The starting design is a 123-residue nanobody modelled against an ester cyclase from Actinomycetota, where its three CDRs meet a surface made largely of loops and helices. All structures and changes in binding described here come from a computational model that predicts and evaluates interfaces, and none is measured.

Target sequence: MNSKGCFTAPSRTPERNSRPPHPLMAVASPKPNASNAEWVRWAFEMLNRHDVSALRPFWSDETVERFPDRTCRGPDEIAQYFEDAFAAMPDFHMEVLAIAEQGEDVLVHWRLTGTHDGPLLGIEPTHKSLAIDGMDHFVVRDGKVVSNFVVFDQMQYARQLA

Starting nanobody: EVQLVESGGGLVKPGGSLRLSCAASGFTLGSGIMAWFRQAPGKEREFVSAILVLGRTEYADSVKGRFTISRDNAKNSLYLQMNSLRAEDTAVYYCARGGAFGRASKPDGYRYWGQGTLVTVSS

Folding the sequences together gives this model.
């Protein structure tokens, strides 16, 4: 009944010390000699747990992620982008549909699903289900993300919310 | 590189009209929320109008019926037609581009801002 309880849950009230420094359950990072694709797949798993703090060691101050709607530089901006996405879609989930690696390049085709329960594209919550496809092009070097170029069509969001 | 450059500000008498333009580069204008904000001396920056991705428009109550936001995707430009201008419309007007998240009327949802263009409504 209360699948949309997040409307009335002021637990979204910012807490000064609420962010856990570590994942709550058994979170296994890849082994040190894991491929870049394995590290990227793990990163998507952390995003699906809404645990961007686990990803901070893999972003440096020089990391650049280019989303269709903004460029984020460094861990704080990248983390904030995903926190904004989780606020818009508290059930945010990214399925990895295909992944390919060549050298430092990792290419990912993903599908994002979520429920529109926070502001998205300037539109107040409609509670509609969303599904969009997108692509990431990561450059990974020495166990850190150097860059990620993200492509998805924001019109997919807009049409589903219409 | 994303850039927003406003133009069209100036001095106008009460009851007059001005048309502001915002030339966008580095992104497709229709792919995100575009907005006008303004800031009068000694006041906080306030929402004027927005046009959403699918073309829906929103206006602050103080400007409804007098101002019209529009965009021209071919010229990658945003416009604000301001009619029946009043002294309280005096402000620096800013063009802004928002991302996928955040409310259209709140400045914290906008990552890119122009330098602003001054509109003075004075007799």
């Amino acid at each position: 009944m209360n699948s949309k309880g997040c409307f009335t849950a002021p637990s979204r009230t910012p807490e000064r010390n609420s962010r856990p420094p570590h994942p709550l359950m058994a979170v296994a990072s890849p082994k040190p000699n894991a491929s870049n694709a394995e590290w990227v797949r793990w990163a998507f798993e952390m995003l699906n747990r809404h645990d961007v703090s686990a990803l901070r060691p893999f972003w440096s101050d020089e990391t650049v992620e280019r989303f269709p709607d903004r460029t984020c530089r460094g861990p704080d901006e990248i983390a904030q982008y995903f926190e904004d996405a989780f606020a818009a879609m508290p059930d945010f989930h990214m399925e990895v549909l295909a992944i390919a690696e060549q050298g430092e390049d990792v290419l990912v085709h993903w599908r994002l699903t979520g429920t529109h329960d926070g502001p998205l594209l300037g539109i107040e919550p409609t509670h509609k289900s969303l599904a969009i496809d997108g692509m990431d092009h990561f450059v990974v070097r020495d166990g850190k993300v150097v860059s990620n170029f993200v492509v998805f069509d924001q019109m997919q969001y807009a049409r589903q919310l219409a | 590189e994303v850039q927003l450059v406003e133009s069209g500000g100036g001095l106008v008498k009460p009851g007059g009209s001005l048309r502001l333009s915002c030339a966008a580069s580095g992104f497709t204008l229709g792919s995100g929320i575009m907005a006008w904000f303004r800031q009068a001396p000694g006041k906080e920056r306030e929402f004027v109008s927005a046009i959403l991705v699918l073309g829906r428009t929103e206006y602050a109550d103080s400007v409804k019926g007098r101002f019209t936001i529009s965009r021209d995707n071919a010229k990658n430009s945003l416009y604000l037609q301001m009619n029946s201008l009043r002294a309280e419309d005096t402000a620096v007007y800013y063009c802004a581009r928002g991302g996928a998240f955040g409310r259209a009327s709140k400045p914290d949802g906008y990552r890119y801002w122009g330098q602003g263009t001054l509109v003075t409504v004075s007799s």

Residues are numbered sequentially along each chain, without an antibody numbering scheme. In CDR3, Phe101 lies against the target's helical residues Tyr81, Asp84, Ala85 and Ala88 and its loop residue Leu120. The binder's Arg97, Ala100 and Tyr112 form hydrogen bonds with the target, while its Arg103 makes a salt bridge to target Glu124. Ile33 of CDR1 rests on target Leu121, and Leu54 of CDR2 on target Met155 and Ala158. Each round is compared with the parent sequence, meaning the best design up to that point.

Round 1 combines Arg56Phe in CDR2 with Phe101Trp in CDR3, and the variant ranks worse. In the parent, Arg56 only grazes target Gly122 and Ile123, whereas Phe101 is well packed. The variant cannot be placed reliably on the target. An indole may be too bulky for the site at 101, but either edit could be responsible.

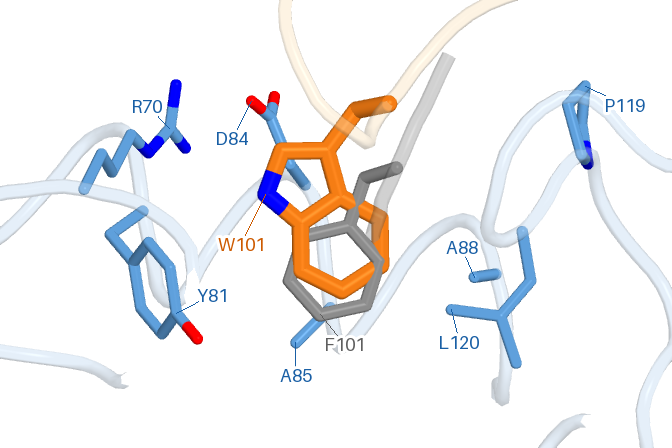
Phe101Trp near target Tyr81, Ala85 and Leu120, with the old side chain in gray, the new one in orange and target residues in blue. Each close-up shows one of several predicted models, with close polar atoms joined by dashes; the text follows the consensus of the predictions, so the two can differ.

In round 2, Phe101Gln alone is disfavored by the calculation. A flexible polar amide replaces the ring that lay against target Tyr81 and Leu120, and no dependable pose results. This suggests that the site needs a broad nonpolar surface.

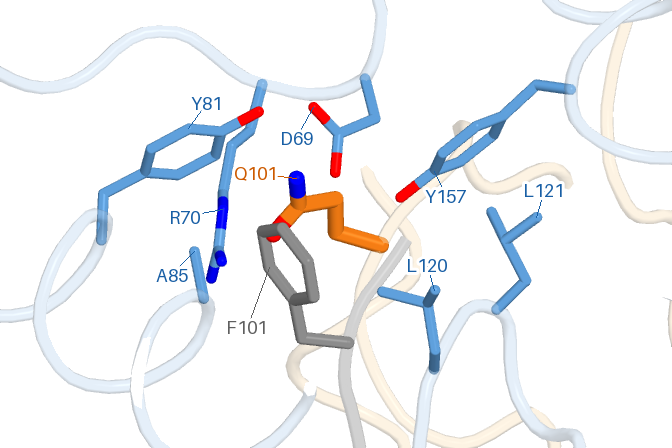
Phe101Gln among target Tyr81, Ala85, Leu120 and Leu121.

Round 3 tries Phe101Gly, which also ranks worse. The complex is again uncertain, plausibly because glycine removes all the side-chain packing on the target helix and makes CDR3 more flexible. The starting design remains the parent sequence.

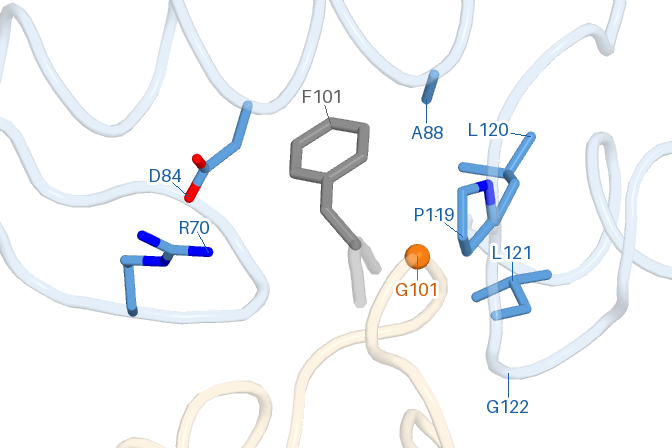
Phe101Gly, laid onto the earlier design's pose, with target Asp84, Ala88 and Leu120.

Gly32Tyr, the CDR1 edit of round 4, ranks better. Glycine made only glancing contact with target Gln154, while tyrosine hydrogen-bonds to the backbone of target Pro68 and leans on Asp69. The binder's Val53 also gains contact with target Met155. A long side chain with both a ring and a hydroxyl probably helps by reaching a loop that glycine cannot, and the edit is carried forward.

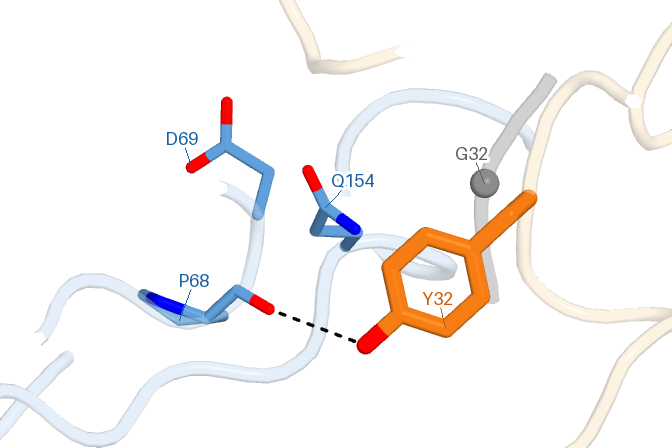
Gly32Tyr with target Pro68, Asp69 and Gln154.

Round 5 introduces Ser31Pro next door and leaves the ranking essentially unchanged. Where serine brushed target Gln154, the proline backbone accepts a hydrogen bond from it, but the binder's Tyr32 loses its packing on target Asp69. The two effects may cancel, and the parent sequence keeps serine.

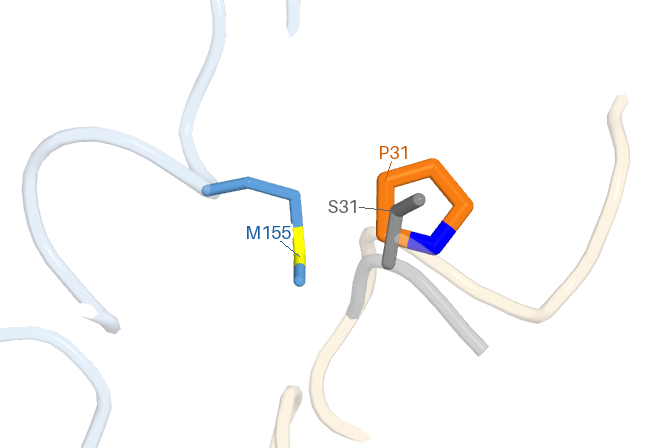
Ser31Pro beside target Met155.

With Gly30Asp in round 6, the design ranks about level with the parent sequence. Neither residue at this CDR1 position holds a steady contact with the target. The binder's Tyr112 picks up packing on target Arg70 without evident benefit, and the edit is not retained.

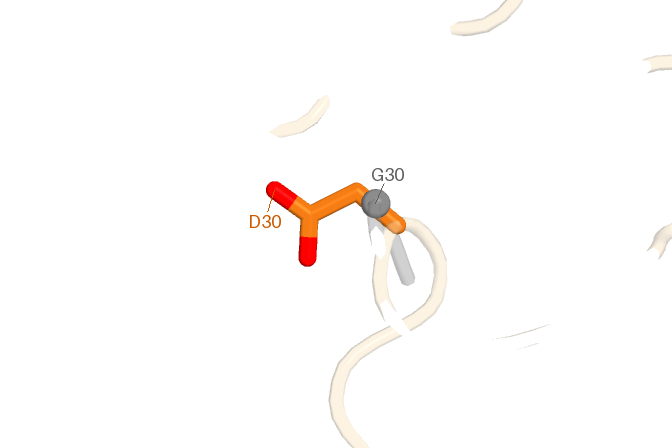
Gly30Asp, with no target residue close enough to be drawn.

The calculation disfavors Ile33Gly in round 7. Isoleucine packed against target Leu121, and glycine has no lasting contact in its place. Loss of this hydrophobic pairing is the likely cost, perhaps compounded by a looser CDR1.

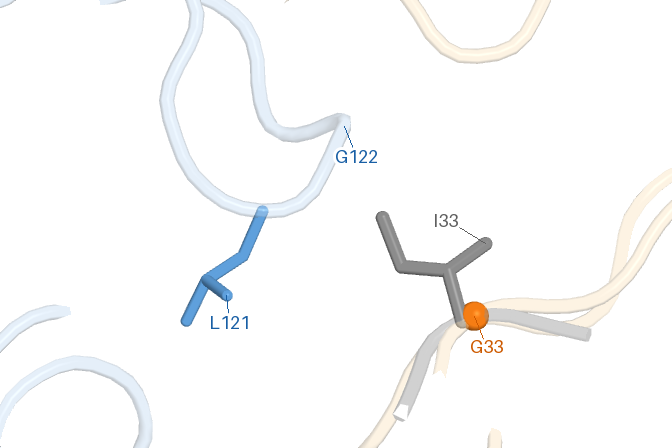
Ile33Gly opposite target Leu121 and Gly122.

Round 8 pairs Tyr32Leu with Phe101Tyr and ranks about the same, so the parent sequence stands. Leu32 still lies on target Asp69 but cannot supply the hydrogen bond to Pro68. Tyr101 keeps the same packing partners as phenylalanine, which suggests that a six-membered aromatic ring fits with or without a hydroxyl. A gain from one edit could, however, conceal a loss from the other.

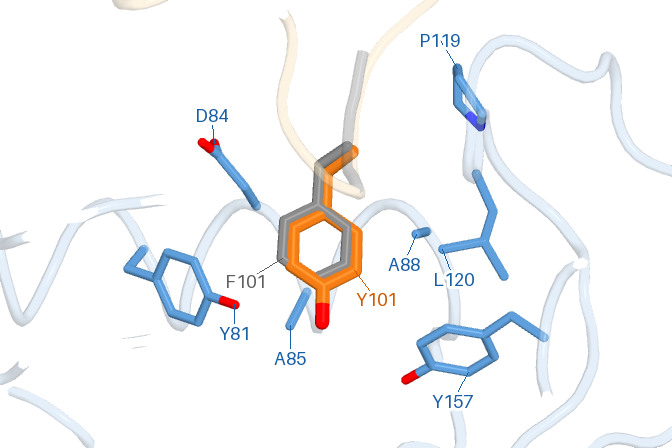
Phe101Tyr with target Tyr81, Asp84, Ala85, Ala88 and Leu120.

In round 9, Ser31Pro and Ile33Pro together are favored by the calculation. Pro31 again turns a light touch on target Gln154 into a backbone hydrogen bond. Pro33 preserves the packing that isoleucine made on target Leu121, and the binder's Val53 now joins it there. Unlike glycine, proline offers a nonpolar surface while restricting the backbone, which may hold CDR1 in a suitable shape. Since Ser31Pro alone was neutral, the gain seems to come from Ile33Pro or from the combination. Both prolines enter the parent sequence.

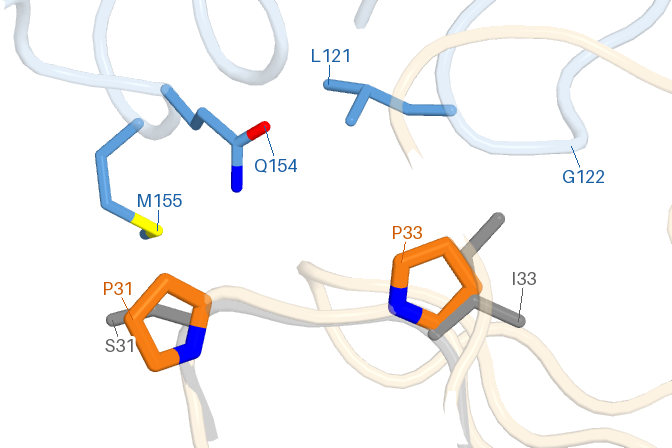
Ser31Pro and Ile33Pro with target Leu121, Gly122, Gln154 and Met155.

Phe101His, in round 10, ranks far worse. The parent's packing on the target helix and Leu120 gives way to a complex that cannot be modelled with confidence. Histidine is aromatic but smaller and more polar than phenylalanine, so aromaticity alone appears insufficient.

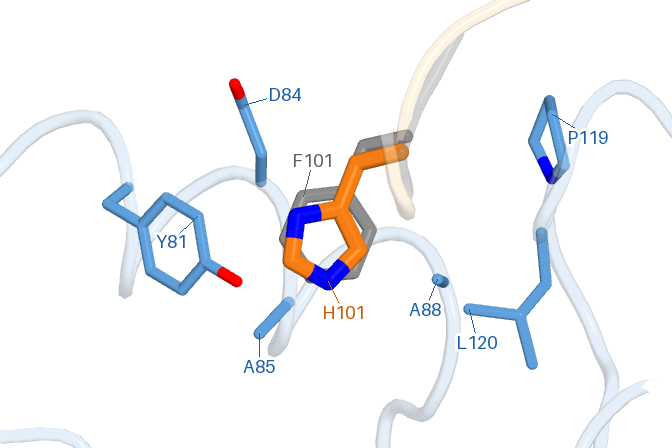
Phe101His near target Tyr81, Asp84, Ala88 and Leu120.

Round 11 makes the adjacent CDR3 edit Gly102Arg, which is strongly disfavored. Glycine skims target Pro119 and Gly122, and the arginine variant has no trustworthy placement. There may be too little room for a long charged side chain, or the loop may need backbone angles that glycine adopts most easily.

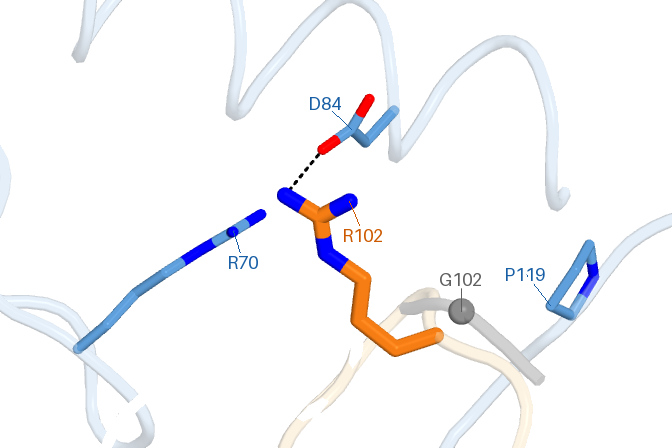
Gly102Arg with target Arg70, Asp84 and Pro119.

In round 12, Arg56Leu in CDR2 ranks better. Arginine has no stable target contact in this parent, whereas leucine settles against target Ile123, an aliphatic pairing that plausibly explains the gain. Elsewhere, the binder's Leu54 reaches target Ala162, and its Pro31 trades the hydrogen bond to target Gln154 for packing on Met155. Leu56 is carried forward.

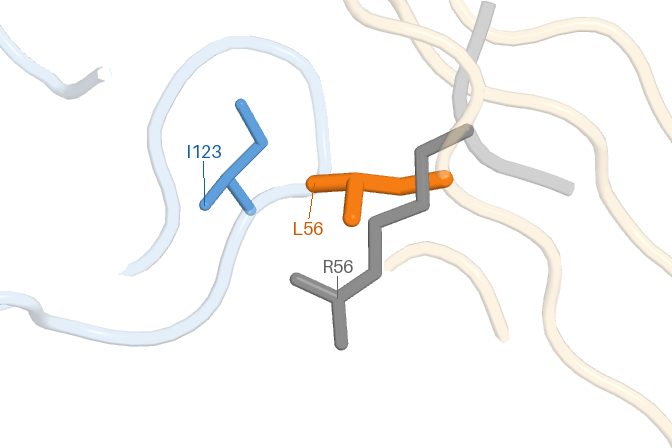
Arg56Leu beside target Ile123.

Round 13 brings Arg97Pro at the base of CDR3, and the design ranks far worse. Arg97 is only in marginal contact with target Asp69 in this parent, so that contact hardly explains the size of the drop. The variant yields no reliable pose, possibly because proline removes a backbone NH and distorts the start of the loop.

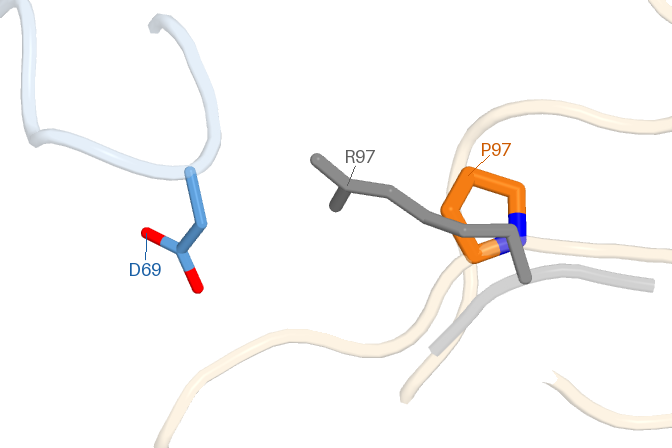
Arg97Pro near target Asp69.

The calculation strongly disfavors the pairing of Leu56Ala and Ala104Ser in round 14. Ala56 loses the contact that leucine made with target Ile123, while Ser104 in CDR3 lies on target Gly122 as alanine did. The binder's Pro31 regains its hydrogen bond to target Gln154. The lost packing is a plausible cause, although a penalty from the added hydroxyl cannot be excluded.

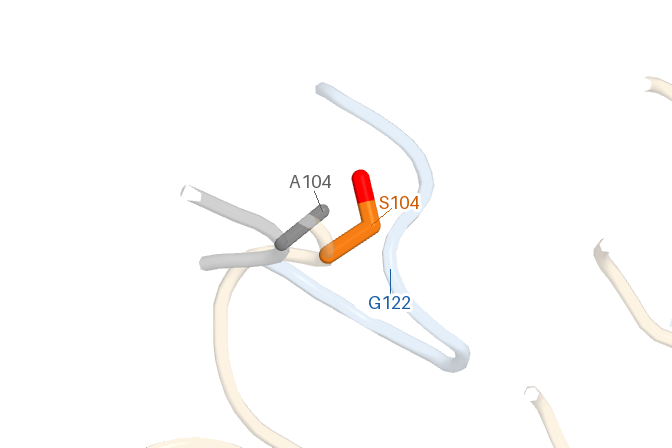
Ala104Ser next to target Gly122.

Round 15 repeats Gly102Arg, now in the parent carrying Leu56, and it again ranks far worse. Glycine's light contact with target Pro119 and Gly122 is as before, and the variant's pose is again unresolved. The change in CDR2 evidently does not relieve the constraint on this part of CDR3.

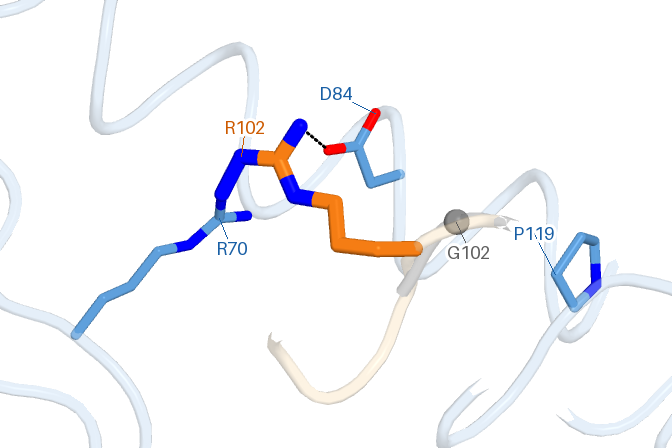
Gly102Arg in the vicinity of target Arg70, Asp84 and Pro119.

Round 16 repeats Gly30Asp, which this time ranks better and is kept. Glycine had no persistent contact, and aspartate only just reaches target Met155, so the contacts do not explain the gain. The same edit was neutral in round 6, and its effect may depend on the neighbouring prolines or on Leu56, all acquired since.

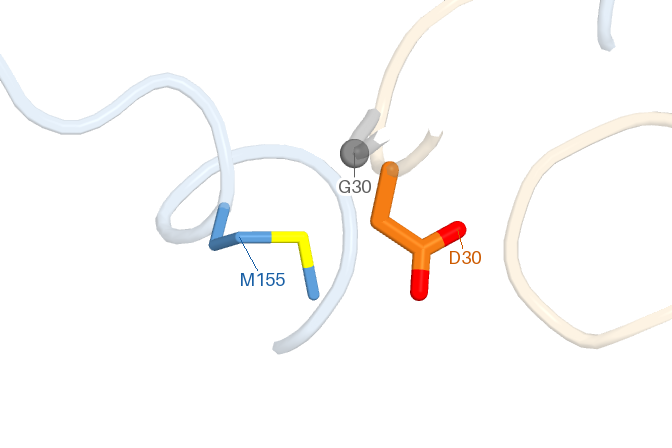
Gly30Asp near target Met155.

The best design of the series carries Gly30Asp, Ser31Pro, Gly32Tyr, Ile33Pro and Arg56Leu. It ranks far better than the start, and its interface is predicted with confidence.

Final nanobody: EVQLVESGGGLVKPGGSLRLSCAASGFTLDPYPMAWFRQAPGKEREFVSAILVLGLTEYADSVKGRFTISRDNAKNSLYLQMNSLRAEDTAVYYCARGGAFGRASKPDGYRYWGQGTLVTVSS

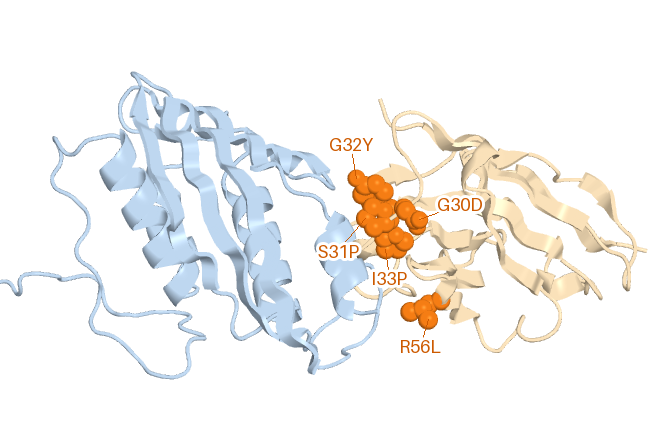
The whole final complex, with the target in pale blue, the binder in pale orange and the side chains that differ from the start as orange spheres.

Against this target, the predictions favor a six-membered aromatic ring at binder position 101, seated between the target's Tyr81 to Ala88 helical face and Leu120. Phenylalanine serves, and tyrosine appears tolerated. They also favor nonpolar side chains along the target's Leu121 to Ile123 loop and its Met155 to Ala162 surface, supplied by the binder's Pro31, Pro33, Leu52, Val53, Leu54 and Leu56. Polar contacts complete the modelled interface: binder Tyr32 with the backbone of target Pro68, binder Arg97 and the Ala100 backbone with target Asp69, and binder Arg103 with target Glu124. Aspartate at binder position 30 is favored only in the later background. The calculation argues against glutamine, histidine or glycine at 101, arginine in place of Gly102, proline at 97 and glycine at 33. Tryptophan at 101, phenylalanine or alanine at 56 and serine at 104 also warrant caution, though each is disfavored only as part of a pair.